The target is a cupin domain-containing protein from Betaproteobacteria, possibly one domain of a longer chain. The binder is a 125-residue nanobody with three binding loops, CDR1, CDR2 and CDR3.

Target sequence: MKRWFLALALAMLGFALYAQQPGFTRKMVQDQDVSGSNRHAVQVVAEFVPGGAAGKHTHPGEELGYVLEGTLQLEIAGQPPRTLNAGEAFFVPAGAVHDGRNTGSGPAKVLATYVVEKGKPVASPAN

Starting nanobody: QVQLQESGGGLVQAGGSLRLSCAASGGTIRQYVMGWFRQAPGKEREFVAASEEAWGKIYYADSVRGRFTISRDNAKNTVYLEMNSLKPEDTAVYYCAANRVSNPDVRLPRNFDFWGQGTQVTVSS

The two are predicted to dock like this:
């Protein structure tokens, strides 16, 4: 009984450390100034494990997305939820609260381009 | 590939202040998560601070929160660590680090691909 509880405690600790991962990462591809403006284009590949989500957030500009792999559920405030598969694109208006979640059983990858004001965080948490 | 060079270390009395600099070349810091780590003799490299400028996130180890400030100057392609109210336990080699992947656990050294050579900070009582 005591040895079994110790083994379960170690397994739960390992699980807790794994569960602390966000389930979501962004790999920077490029960051380029947009001529004639105070904006820059920031491009990333966003990767989601199954069930992973970016969390509700906003950008100080527009987001152009393209699903490279898997399935993404996109929620933009004031719009019906959309389910997007590989090969489908989406657009998030400047300042719109939105969230993306991998509702599929495999990994999801999204090529996202943010056209946003320089000097501000590309993303800000939102409710 | 980005290359990192720390400077600004030295000997300082307890209660004093230092500012460390990390100059980057071969890449722009705007595209990286930038971090500071430290290593005391006989100990593992430990997290100090990190900045995800593009995503507006700044992180501090509990032991330095309120005393240390991470900042950037993108025009000089340089990251800073302002260290105030220094204690003997802050004595270590301080390393600057960079990683292109955002939203990983920035407290883990294994998540950083590029490292400087380090600069010694010694805090005397």
């Amino acid at each position: 009984m005591k040895r079994w509880f110790l083994a379960l405690a170690l397994a739960m600790l390992g699980f807790a450390l794994y569960a602390q991962q966000p389930g979501f990462t962004r790999k920077m591809v490029q960051d380029q100034d947009v001529s004639g403006s105070n904006r820059h284009a920031v491009q990333v590949v966003a990767e989601f494990v199954p069930g992973g989500a970016a969390g509700k957030h906003t950008h100080p500009g527009e987001e152009l997305g393209y699903v490279l792999e898997g399935t993404l559920q996109l929620e933009i405030a004031g719009q019906p939820p959309r389910t997007l598969n590989a090969g489908e694109a989406f657009f998030v208006p400047a300042g719109a609260v939105h969230d993306g979640r991998n509702t599929g059983s495999g990994p999801a990858k999204v090529l996202a381009t943010y056209v946003v004001e320089k000097g501000k965080p590309v993303a800000s948490p939102a409710n | 590939q980005v290359q990192l060079q720390e400077s600004g270390g030295g000997l300082v009395q307890a209660g004093g202040s230092l500012r460390l600099s990390c100059a980057a070349s071969g890449g722009t810091i705007r595209q990286y998560v930038m971090g500071w780590f430290r290593q005391a003799p006989g100990k593992e490299r430990e997290f100090v601070a990190a900045s995800e400028e593009a995503w507006g996130k700044i992180y501090y180890a509990d032991s330095v929160r309120g005393r240390f400030t991470i900042s950037r100057d993108n025009a000089k392609n340089t990251v800073y660590l302002e260290m105030n109210s220094l204690k003997p336990e802050d004595t270590a080699v301080y390393y600057c680090a960079a990683n292109r992947v955002s939203n990983p656990d920035v407290r883990l050294p294994r998540n950083f691909d590029f490292w400087g050579q380090g600069t010694q900070v010694t805090v005397s009582s």

The target's site takes in the strand running from F24 to D33, strand residues H40, V42 and V44, and loop residues P22 and K120 to P125. Numbering is sequential along each chain, rather than following an antibody scheme.

All the structures and binding outcomes here are a model's predictions, and none has been measured. Each mutant is compared with the parent sequence, meaning the best design so far. At the outset, the model cannot place the nanobody on the target with confidence.

## Positions 30 and 102

What happens with R to N at position 30 in CDR1 and S to D at position 102 in CDR3?

Result: The pair is predicted to be harmful and is dropped. It removes a positive charge and adds a negative one, but with neither design reliably docked, there are no contacts to explain the decline.

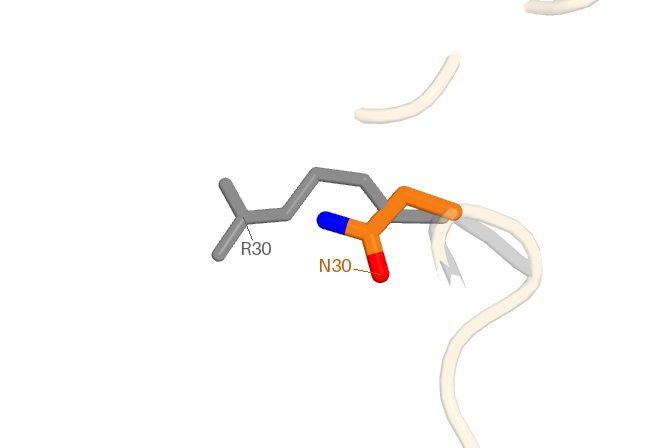
R to N at position 30, with the old binder laid onto the new pose and no target residue near enough to draw; close-ups show old side chains in gray, new ones in orange and target residues in blue. In every panel, a dashed line is a polar contact in that particular model; the discussion ignores those that don't recur across predictions.

## Position 103

What does N to G at position 103 in CDR3 do?

Result: This mutant is more likely to bind, by the model, and becomes the parent sequence. A defined pose appears, with G103 just brushing the target's P22, F24 and T25. Glycine has no side chain and allows unusual backbone angles, so it probably helps the loop settle against the target.

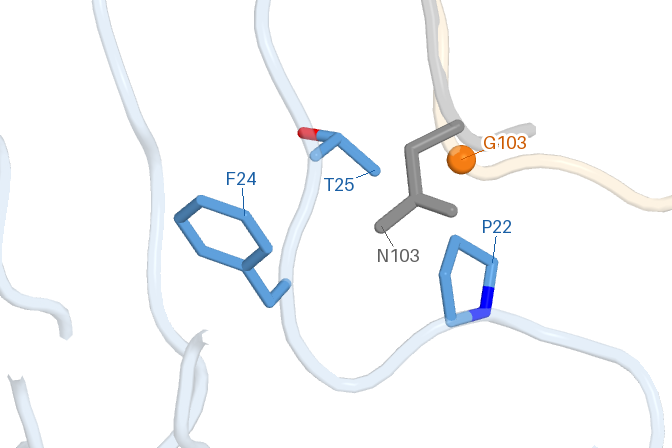
N to G at position 103, beside target P22, F24 and T25.

## Positions 56 and 103

How about G to D at position 56 in CDR2, with G to Y at position 103?

Result: Binding is less likely, by the model, so both glycines stay. In the parent, G56 grazes target P121 and G103 lies by P22, F24 and T25. The mutant has no dependable pose. A tyrosine ring may not fit where removing a side chain just helped, though either swap could be responsible.

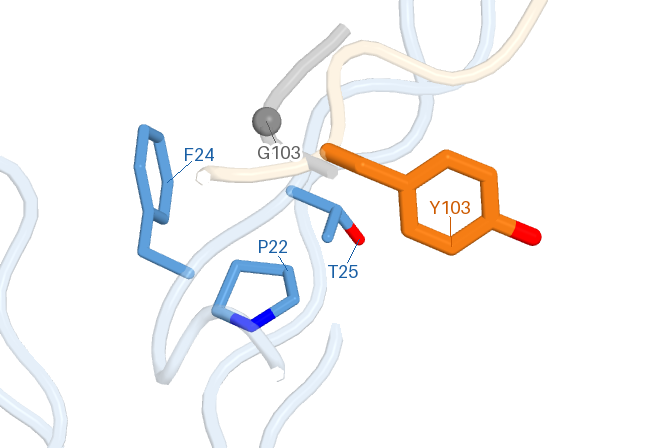
G to Y at position 103, laid onto the parent's pose near target P22, F24 and T25.

## Positions 100 and 105

What comes of R to Y at position 100 and D to E at position 105, both in CDR3?

Result: These swaps are predicted to be harmful and are discarded. The binder's R100 had hydrogen-bonded to the backbone of target M28, while D105 only skimmed target Q20. The pose now becomes uncertain. Replacing arginine seems the likelier cause, since it had the more substantial contact.

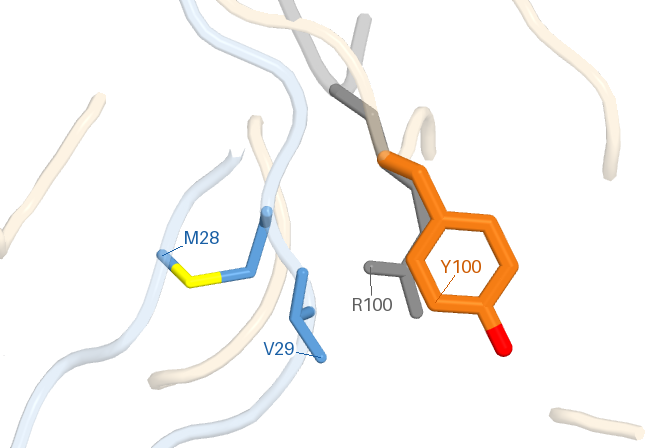
R to Y at position 100, with target M28 and V29.

## Positions 101, 104 and 108

How does CDR3 take V to L at position 101, P to E at position 104 and L to E at position 108?

Result: The mutant is less likely to bind, by the model, and the parent stands. V101 had rested against target T25 and K27, P104 lightly touched P22 and T25, and L108 made no lasting contact. The model can no longer settle on a pose. Leucine's different branching, the loss of a rigid proline and the added negative charge are all possible causes.

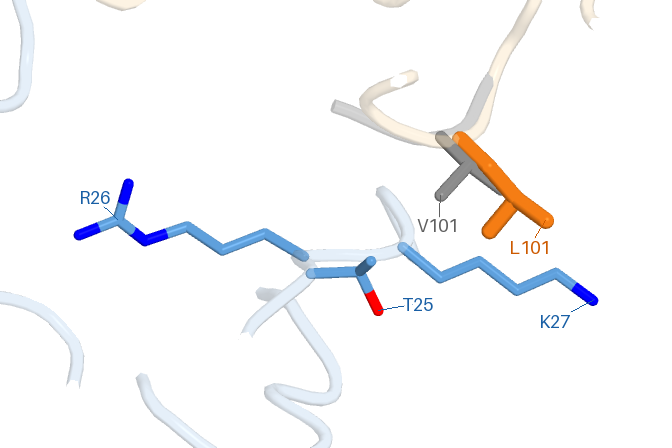
V to L at position 101, laid onto the parent's pose by target T25, R26 and K27.

## Positions 54 and 101

What about A to I at position 54 in CDR2 and V to I at position 101?

Result: The combination is predicted to be helpful, and both swaps carry forward. The binder's I54 keeps alanine's backbone hydrogen bond with target V122 and now also packs against that valine. I101 lies against T25 and K27, as V101 did. Isoleucine is hydrophobic and suits extended backbones, so the extra packing at 54 is a plausible source of the gain, though 101 may contribute.

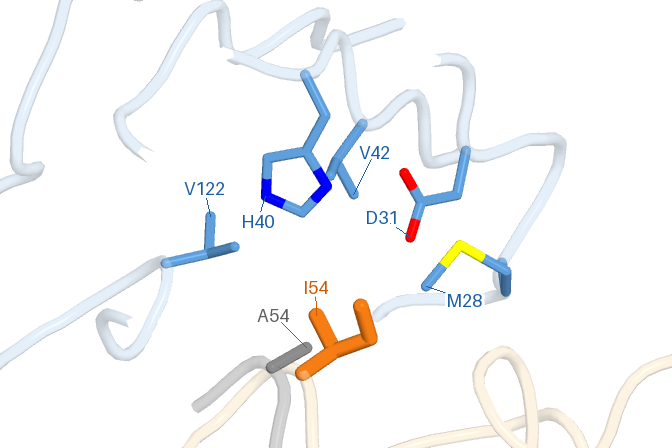
A to I at position 54, among target M28, D31, H40, V42 and V122.

## Positions 54, 55 and 100

What follows from I to K at position 54, W to V at position 55 and R to Y at position 100?

Result: This mutant is far less likely to bind, by the model, and is set aside. In the parent, I54 holds target V122, W55 spreads over R26, V44, V122 and A123, and R100 hydrogen-bonds to the M28 backbone. No reliable pose survives. A charge beside valine and the loss of a broad ring could both hurt, and tyrosine at 100 has already appeared in one losing mutant.

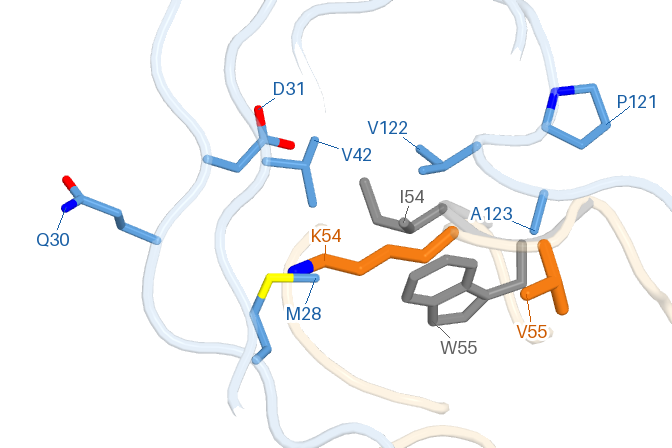
I to K at position 54 and W to V at position 55, laid onto the parent's pose near target M28, V42, V122 and A123.

## Positions 53 and 110

What is the effect of E to W at position 53 in CDR2 and R to E at position 110 in CDR3?

Result: Together they are predicted to be very helpful, giving a new parent sequence. E53 had no stable contact, whereas W53 nestles against target R26, M28 and V44. An indole ring suits this patch, since it can cover hydrophobic side chains and lie along an arginine.

The neighbors rearrange too. The binder's W55 gives up R26, V44 and V122, while I54 gains packing against R26 and A123 and a backbone hydrogen bond with A123. Position 110 makes no steady contact before or after, so W53 is the likelier driver.

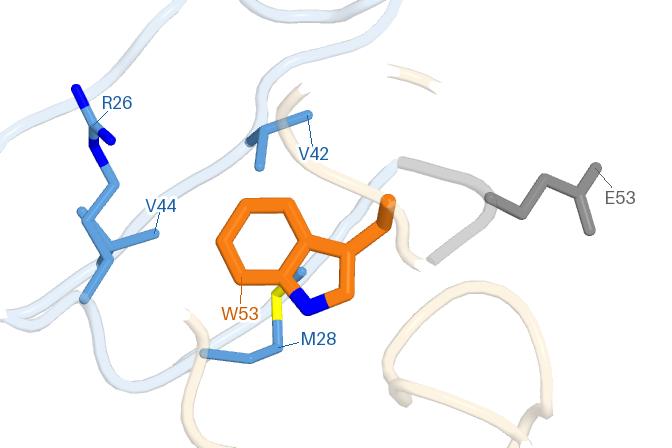
E to W at position 53, with target R26, M28, V42 and V44.

## Positions 54 and 103

How do I to L at position 54 and G to A at position 103 fare?

Result: By the model, binding becomes much less likely, and neither swap is kept. L54 retains the packing against target R26, V122 and A123, along with the backbone bonds. A103 grazes T25, where glycine grazed P22 and F24. These small differences do not explain so large a drop, although even a methyl group at 103 might restrict the loop.

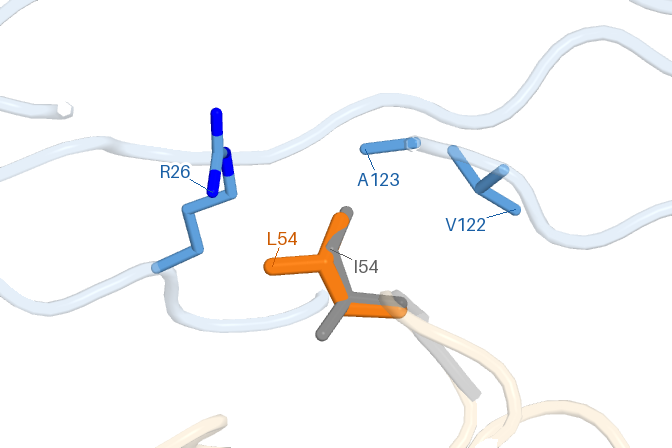
I to L at position 54, beside target R26, V122 and A123.

## Positions 54 and 103 again

What if the swaps are I to A at position 54 and G to N at position 103?

Result: Restoring these starting residues is predicted to be very harmful, so the parent is unchanged. A54 loses isoleucine's whole hold on target R26, V122 and A123, backbone bonds included, and N103 only brushes T25. Alanine did bond to V122 in an earlier design, so the loss may reflect both weaker packing and the altered CDR3.

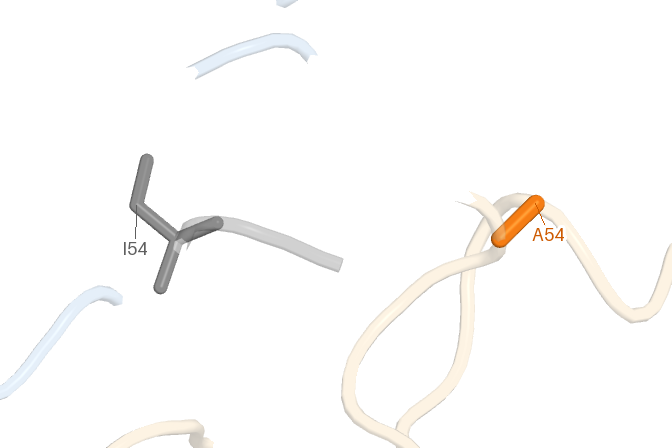
I to A at position 54, with the old binder laid onto the new pose and no target residue near enough to draw.

## Positions 100 and 102

Where do R to I at position 100 and S to G at position 102 lead?

Result: The mutant is much less likely to bind, by the model, and is dropped. The parent's R100 and S102 form backbone-to-backbone hydrogen bonds with target M28 and R26, much as neighboring strands do. The mutant cannot be placed with confidence. Side chains influence backbone shape, and a flexible glycine at 102 or a branched residue at 100 may unsettle this pairing.

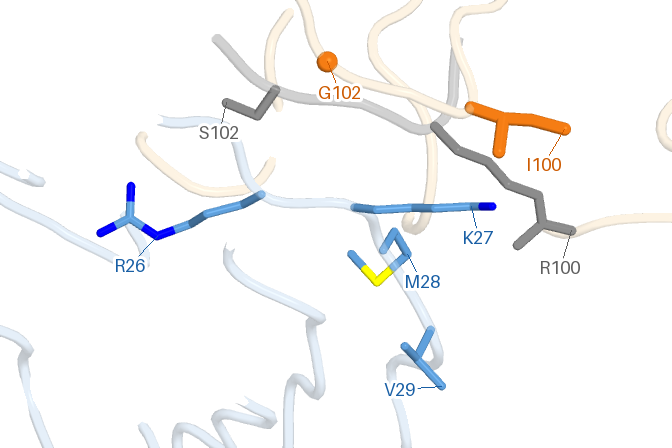
R to I at position 100 and S to G at position 102, laid onto the parent's pose along target R26 to V29.

## Positions 30 and 104

What changes with R to L at position 30 and P to N at position 104?

Result: The pair is predicted to be strongly harmful and is not retained. The binder's R30 had formed salt bridges with target D31 and D33, and uncharged L30 makes no lasting contact. W53 also slips off target R26. N104 skims P22 and T25 just as proline did, which points to the lost charge pairing as the main cost.

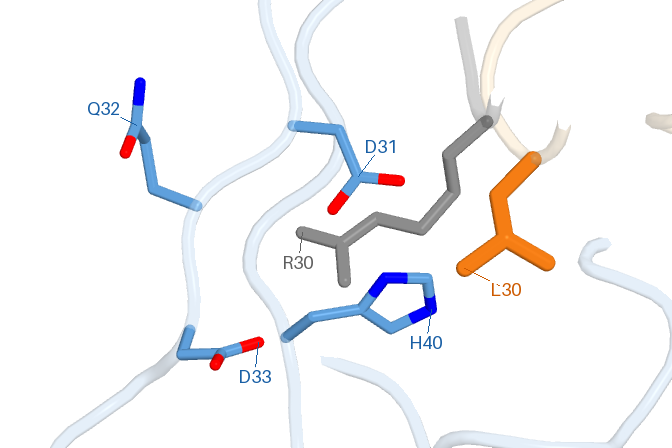
R to L at position 30, near target D31, Q32, D33 and H40.

## Positions 31 and 53

What do Q to F at position 31 in CDR1 and W to G at position 53 bring?

Result: Binding is far less likely, by the model, and the parent remains. F31 extends glutamine's contact with target M28 to Q30 and D31, but G53 loses tryptophan's grip on R26, M28 and V44. The binder's I54 leaves R26 for M28 and V42, W55 moves onto R26, and R30 loses its packing on D31 and its salt bridge to D33. The neighbors seem to shift into the space left by the ring without making up for it.

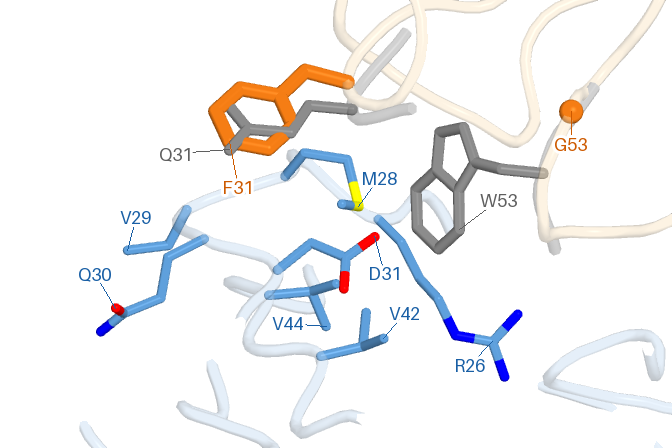
Q to F at position 31 and W to G at position 53, with target R26, M28, Q30, D31 and V44.

## Positions 55, 56 and 104

How about W to H at position 55, G to D at position 56 and P to K at position 104?

Result: This trio is predicted to be helpful and enters the parent sequence. W55 had lain across target H57, A123, S124 and P125. The smaller, more polar H55 packs against A123 and hydrogen-bonds to its backbone. D56 rests on P121, which glycine only grazed, while K104 keeps the light touch on P22 and T25.

The gain probably comes from CDR2 fitting the target loop better, though no swap is isolated. D56 also appeared in an earlier losing mutant, so its partner Y103 or the different parent may explain that result.

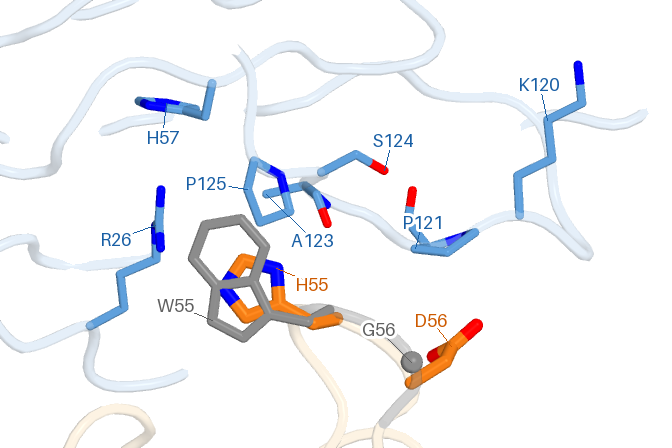
W to H at position 55 and G to D at position 56, by target H57, P121, A123, S124 and P125.

## Positions 56 and 100

What happens with D to P at position 56 and R to K at position 100?

Result: The mutant is less likely to bind, by the model, and is discarded. P56 still sits against target P121, and K100 keeps the backbone bond with M28 while adding packing there. However, the binder's H55 loses both its hydrogen bond and its packing with A123. Proline may distort the backbone next door, though lysine cannot be ruled out.

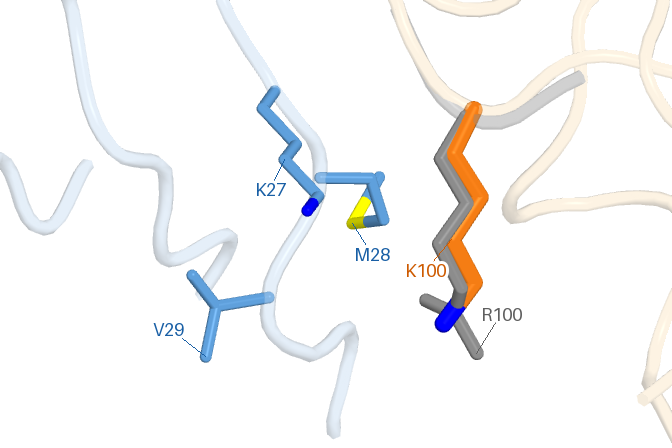
R to K at position 100, with target K27, M28 and V29.

## What this target wants

The best design is the mutant that introduced H55, D56 and K104, and it also carries W53, I54, I101, G103 and E110. It has a confidently modelled interface and is far more likely to bind than the starting nanobody, by the model.

Final nanobody: QVQLQESGGGLVQAGGSLRLSCAASGGTIRQYVMGWFRQAPGKEREFVAASEWIHDKIYYADSVRGRFTISRDNAKNTVYLEMNSLKPEDTAVYYCAANRISGKDVRLPENFDFWGQGTQVTVSS

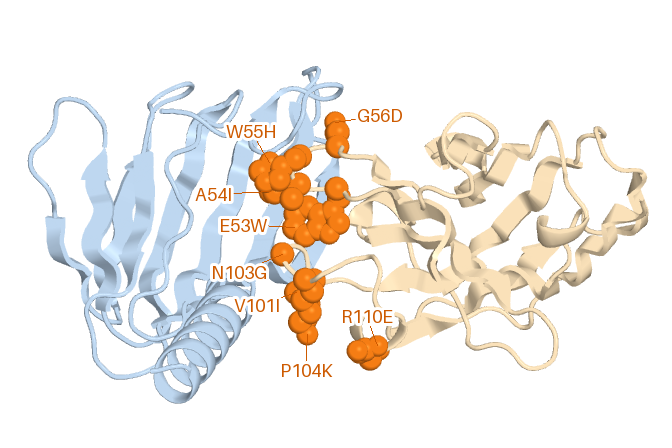
The final complex, with the target in pale blue, the binder in pale orange and side chains that differ from the start as orange spheres.

In CDR2, the predictions favor a large aromatic at 53 covering target R26, M28 and V44, and isoleucine at 54 packed against R26 and backbone-bonded to V122 and A123. They also favor a hydrogen-bonding ring at 55 by A123, and aspartate at 56 against P121. In CDR1, they favor a positive charge at 30 facing target D31 and D33, with Q31 resting on M28 and D31.

CDR3 does best in the model when R100 and S102 pair with the backbone of target M28 and R26, a branched hydrophobic residue such as I101 lies on T25 and K27, and 103 is glycine. Only that glycine's benefit was shown by a lone swap. With that caveat, the predictions argue against any side chain at 103, shrinking 53 or 54, removing the charge at 30, proline at 56, and replacing R100 or S102.